Engineer: The target is 3-hydroxydecanoyl-[ACP] dehydratase from Campylobacterota: MQELSLPHIAPIRFADKILFKEETTARVSLTFDSLPNLGMMIEAAAQSSAAFSDGTKKGGFLVSLKNIKLLQKPTKLELEVSLSNEHTLQDMSYFSFLIYEGSVELVSGSFVIVKNT

The starting design is an 82-residue minibinder: MERLEFKDGDLTLSYPTPRKDLLDIFNKASLVFPDLEGDDNEIDVDVFAFKEDGKLKARVYVYLRLKGEKEFEGKYFDIDLD

Predicted complex (target, then binder):
């Protein structure tokens, strides 16, 4: 049993609105109740991958994070992520992302999600 | 596992990622690497799923390179996926 100081039984939603979307790229607004740490920002990027979902959704598993760079710490509660779907193979989706505030880059990296069957 | 749904009048996202697992991964990563969230750090994470005694588990490898360092330091921990 986990210590319950985190809001882990209520939905935590950081990804808010699709600001721009093309076939393989998207920009998504992110909203936080407090300045996010690295884990919250990565979760927000992962939530934003739903911009490329097409149909009935199930949860999935993060199987890889690569080249995660924390460039600067955030100073605002409203951020943006640029997300690119680099590859999609059946149940696996590969993404690269950049989180920023205004013109300031905060976090960049890549992740892979395997969809539940 | 929770799903976020598209809402009328608001463009909200339904995402496939289990929120609990990603937050758990980073909470545990911060325990094995207290300096994880330093400026200009580079982090790689690899997750390897496996079964142990009929339970689905994952071994999570975390590699950290601090600002100015040439090499990554690696550590790992296991999480339950069931």

How does it sit?

Analyst: It has no reliable placement on the target. Every structure and outcome here is computed, with nothing measured in an assay. Each variant edits the best binder so far, the reference, and is compared with it.

Engineer: With phenylalanine in place of loop residue Tyr15, does it bind less or more avidly?

Analyst: About equally avidly, by prediction. Removing the hydroxyl leaves the placement unresolved.

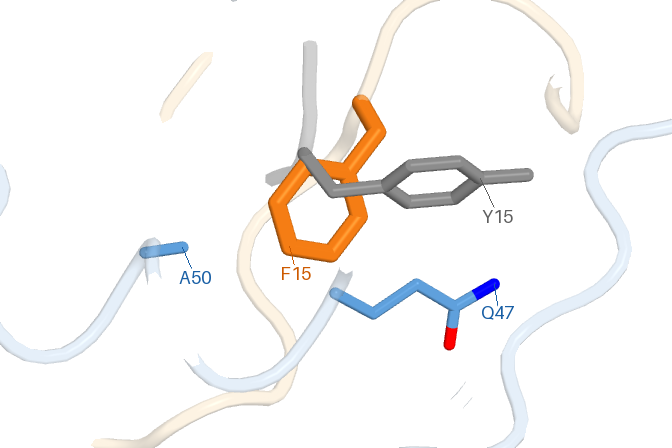
Phenylalanine (orange) in place of Tyr15 (gray), with target Gln47 and Ala50 (blue) and the old binder overlaid on the new pose. The close-ups each come from a single predicted structure, whose polar contacts are dashed; the discussion ignores those that don't recur across predictions.

Engineer: What happens with threonine in place of Pro18, also in a loop?

Analyst: Predicted binding stays put. Threonine only grazes target Glu43, probably too lightly to matter.

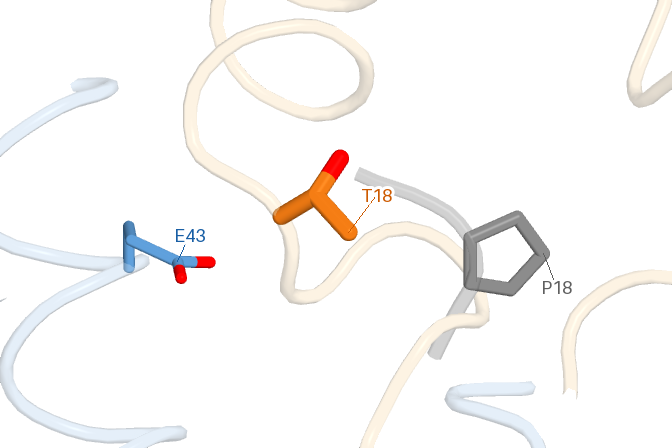
Threonine in place of Pro18, with target Glu43.

Engineer: How does glutamate in place of Asp10, in strand 2, alter the interaction?

Analyst: It leaves the modelled interaction essentially unaltered. The longer acid still gives no dependable pose.

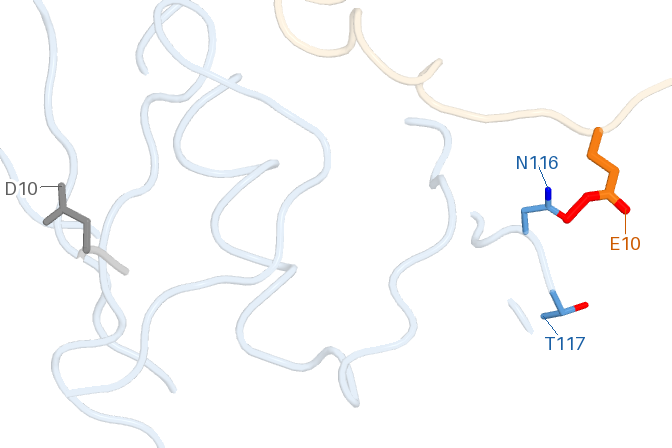
Glutamate in place of Asp10, with target Asn116 and Thr117.

Engineer: Is binding less or more avid with isoleucine in place of loop residue Asp39?

Analyst: Far more avid, by prediction, and this becomes the reference. The binder now has a defined pose, with Ile39 against target Leu70, Leu71 and Gln72. A hydrophobic side chain likely suits those leucines better than a charge that is costly to bury.

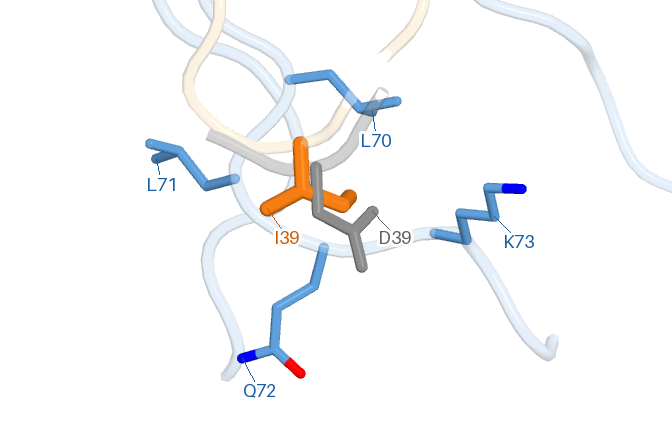
Isoleucine in place of Asp39, with target Leu70, Leu71, Gln72 and Lys73.

Engineer: Neighbouring Asp40 shares a backbone hydrogen bond with target Leu70. What happens with leucine in its place?

Analyst: Predicted binding decreases sharply, and the pose becomes uncertain. Although that bond uses the backbone, aspartate may support the loop shape it requires.

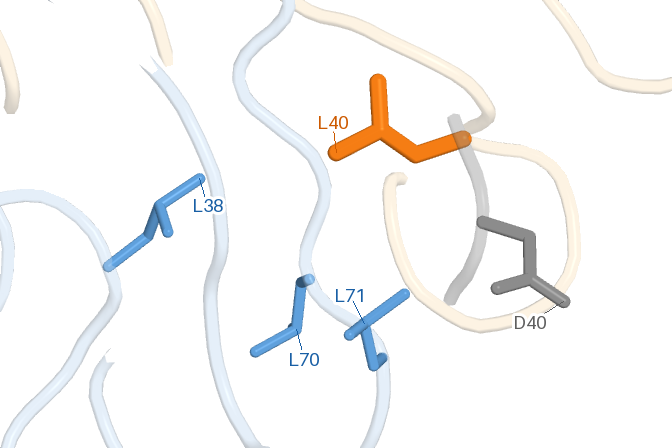
Leucine in place of Asp40, overlaid on the earlier pose, with target Leu38, Leu70 and Leu71.

Engineer: Leu11, in strand 2, has no consistent target contact. How does tyrosine in its place alter the interaction?

Analyst: The computed interaction is about as strong. The binder shifts and tyrosine meets target Gly60 and Ile113, without evident benefit.

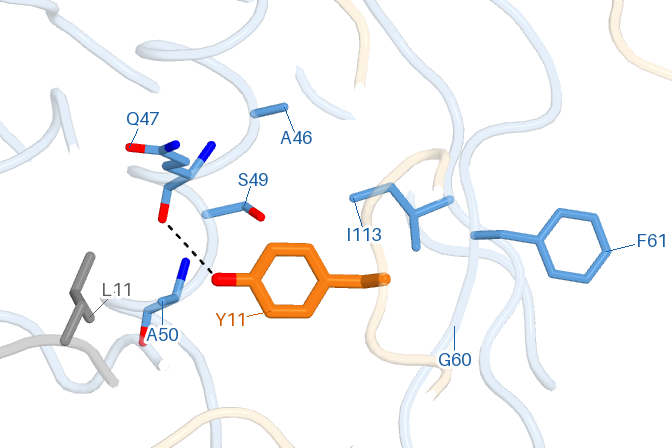
Tyrosine in place of Leu11, with target residues including Gly60, Phe61 and Ile113.

Engineer: Loop residue Lys20 also lacks a lasting contact. With serine in its place, is binding less or more avid?

Analyst: More avid, the model predicts, so Ser20 joins Ile39 in the reference. The pose moves, and serine brushes target Ile12 and Glu43. Such light contacts explain little; removing a long, charged side chain may let the binder settle better.

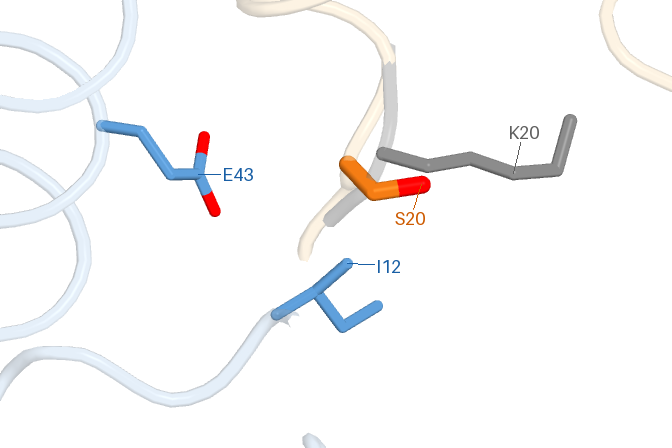
Serine in place of Lys20, with target Ile12 and Glu43.

Engineer: Leu13, in strand 2, rests against target Phe61. What happens with valine in its place?

Analyst: Expected binding holds level. The binder repositions and valine meets target Val63, perhaps trading one hydrophobic contact for another.

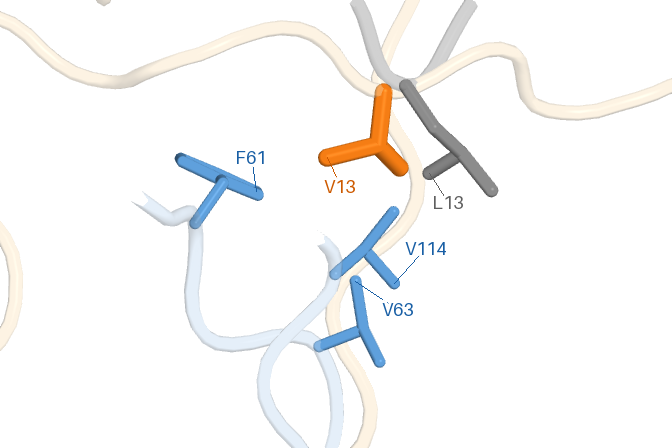
Valine in place of Leu13, with target Phe61, Val63 and Val114.

Engineer: How does glutamate in place of Pro16, a loop residue with no stable contact, alter the interaction?

Analyst: Hardly at all in predicted strength. The pose changes, but glutamate finds no steady partner either.

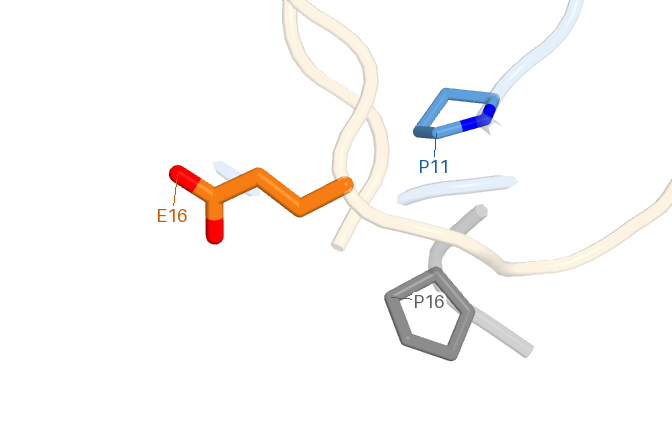
Glutamate in place of Pro16, with target Pro11.

Engineer: Leu22, in helix 1, lies against target Ile42, Glu43 and Leu62. Is binding less or more avid with aspartate in its place?

Analyst: Less avid, by prediction. Aspartate holds none of those contacts, the pose shifts, and binder Leu23 loses target Met40. A short acid probably suits neither the hydrophobic patch nor the nearby glutamate.

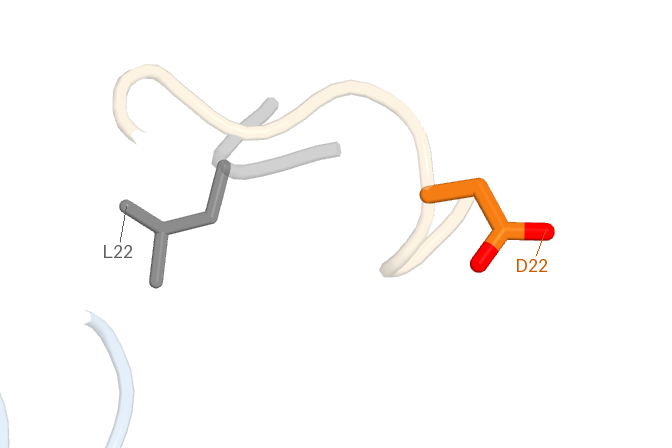
Aspartate in place of Leu22, with no target residue close enough to draw.

Engineer: What happens with tyrosine in place of Asp40, whose backbone bonds to target Leu70?

Analyst: Computed binding drops steeply, and no reliable pose remains. With both leucine and tyrosine faring badly, this loop position seems to need something aspartate offers, perhaps small size or charge.

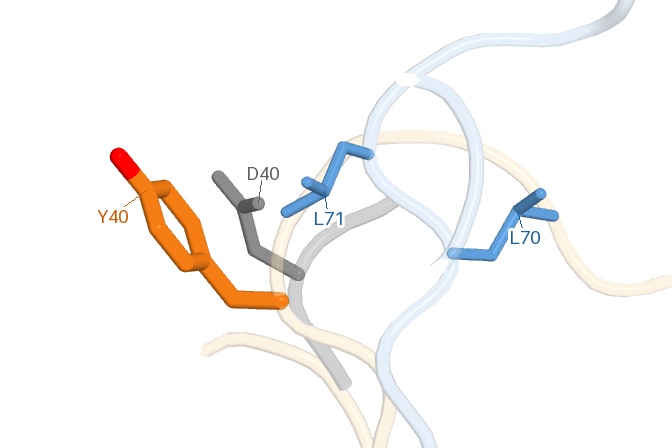
Tyrosine in place of Asp40, with target Leu70 and Leu71.

Engineer: How does isoleucine in place of Leu22, which touches target Ile42, Glu43 and Leu62, alter the interaction?

Analyst: The predicted interaction is enhanced, and Ile22 enters the reference. It keeps the same partners while the binder shifts. Binder Leu11 gains target Ile18, Leu13 gains target Arg13, and Leu23 gains target Glu43, though binder Asp46 loses its hydrogen bond to target Ser64. The different branching may seat the helix better while keeping the patch covered.

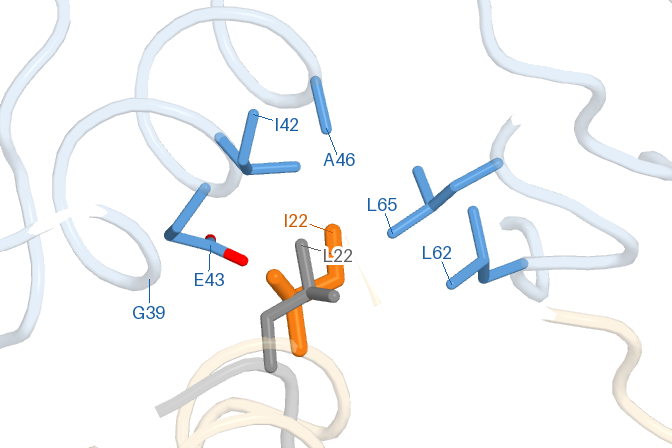
Isoleucine in place of Leu22, with target residues including Ile42, Glu43 and Leu62.

Engineer: Asp21, in that helix, just grazes target Phe61. Is binding less or more avid with leucine in its place?

Analyst: About equally avid in the model. The pose adjusts, and binder Leu21 and Leu81 both lean on target Phe61, yet the added packing brings no clear advantage.

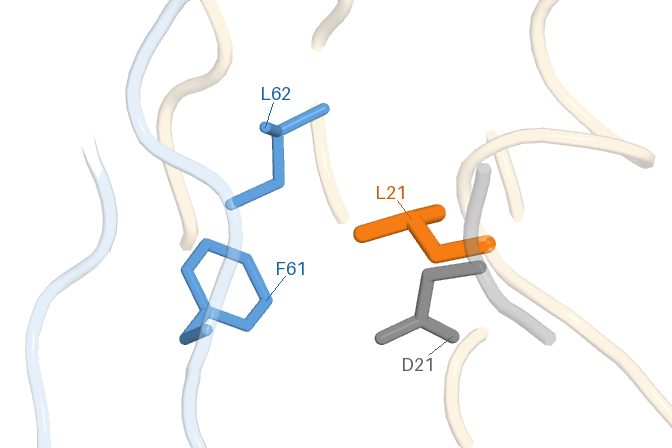
Leucine in place of Asp21, with target Phe61 and Leu62.

Engineer: What happens with isoleucine in place of Asp8, a loop residue without a regular target partner?

Analyst: Predicted binding decreases greatly, and the placement becomes unreliable. The contacts don't explain this; aspartate may stabilize the turn between the binder's first two strands.

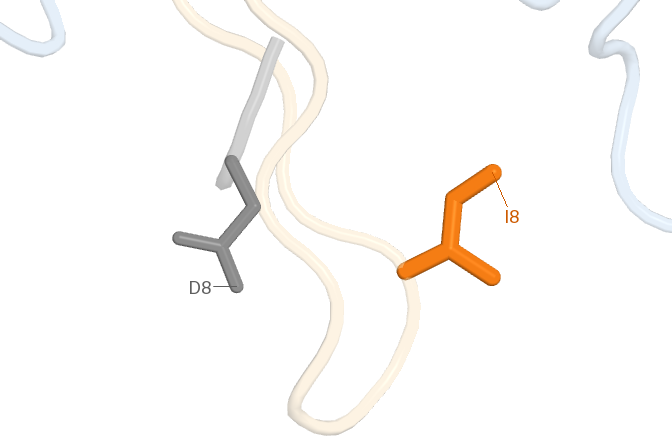
Isoleucine in place of Asp8, overlaid on the earlier pose, with no target residue near enough to draw.

Engineer: Ala49, in strand 3, makes no persistent contact. How does proline in its place alter the interaction?

Analyst: Its modelled strength is much the same. Proline reaches target Phe61 in a shifted pose, while binder Leu11 and Leu13 lose target Ile18 and Gln47, respectively. These changes may cancel.

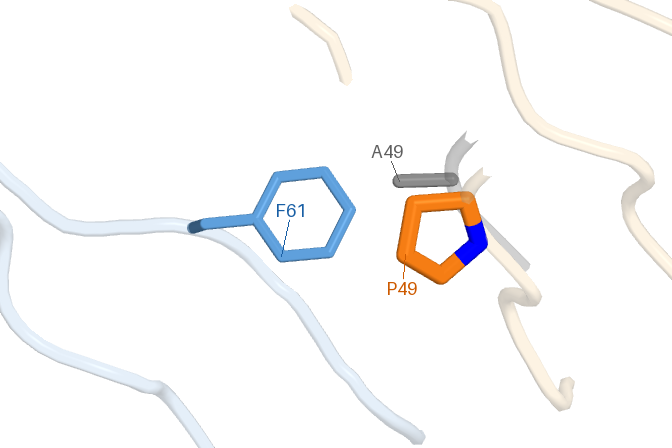
Proline in place of Ala49, with target Phe61.

Engineer: Pro18 now rests on target Ile9. Is binding less or more avid with asparagine in its place?

Analyst: Similarly avid, by prediction. Asparagine skims target Ile9 and Ile12, and binder Leu13 loses target Gln47. As with threonine, the proline ring seems dispensable.

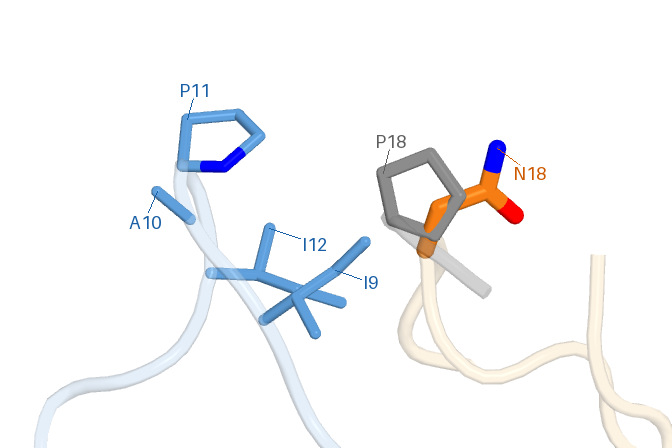
Asparagine in place of Pro18, with target Ile9, Ala10, Pro11 and Ile12.

Engineer: What happens with lysine in place of Glu2, a loop residue with no sustained contact?

Analyst: Expected binding stays put, and lysine finds no steady partner. Binder Val47 and Leu81 gain target Phe61, perhaps offsetting the loss of target Ile18 by Leu11 and target Gln47 by Leu13.

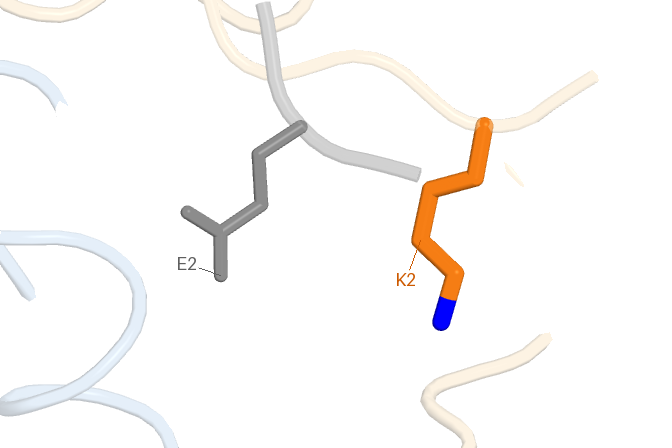
Lysine in place of Glu2, with no target residue within drawing range.

Engineer: And how does alanine in place of that same Glu2 alter the interaction?

Analyst: The predicted strength is effectively unaltered, with alanine also unengaged. Binder Arg3 gains target Lys58 and Tyr15 gains target Pro11, while Leu13 loses target Gln47. Charge at this position appears unimportant.

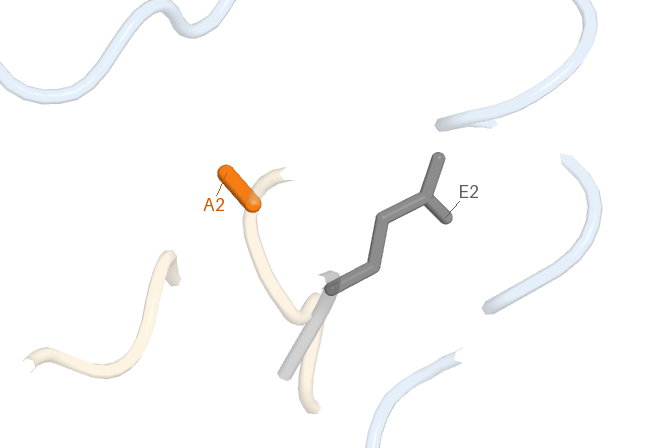
Alanine in place of Glu2, with no target residue close enough to show.

Engineer: Which design ranks best overall?

Analyst: The one carrying Ile39, Ser20 and Ile22, which has a confident pose and is predicted to bind far better than the start: MERLEFKDGDLTLSYPTPRSDILDIFNKASLVFPDLEGIDNEIDVDVFAFKEDGKLKARVYVYLRLKGEKEFEGKYFDIDLD

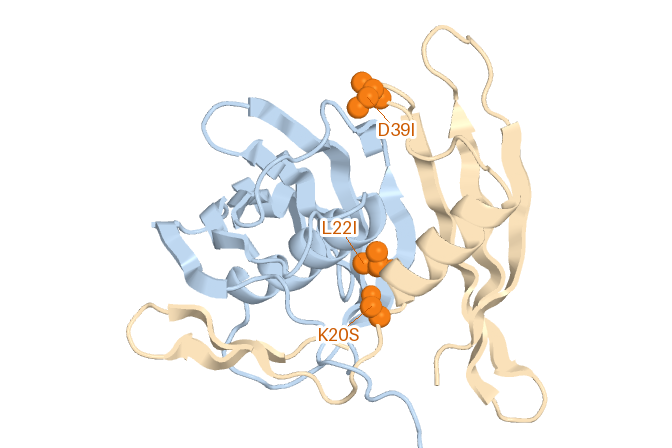
The final complex, with the target pale blue, the binder pale orange and the side chains that differ from the start as orange spheres.

Engineer: What does this target want from a binder?

Analyst: The predictions favor a paired strand flanked by hydrophobic packing. Binder Asp40, Ile43, Val45 and Val47 form backbone hydrogen bonds with target Leu70, Ile68, Leu65 and Val63, respectively. Alongside, binder Asp46 makes a salt bridge with target Lys66, and binder Glu42 hydrogen-bonds to target Asn67.

For packing, they favor isoleucine at binder position 39, against target Leu70 and Leu71, and at 22, against target Ile42 and Leu62. Binder Leu23 and Phe26 cover the target helix around Gly39, while binder Phe6 and Leu11 cover target Ile18. Small, polar serine is preferred to lysine at binder position 20, where it ends up hydrogen-bonded to target Glu43.

The predictions disfavor aspartate at binder position 22 and bulky hydrophobic replacements for binder Asp40 or Asp8, which may shape their loops. Extra packing on target Phe61 brings no clear predicted gain.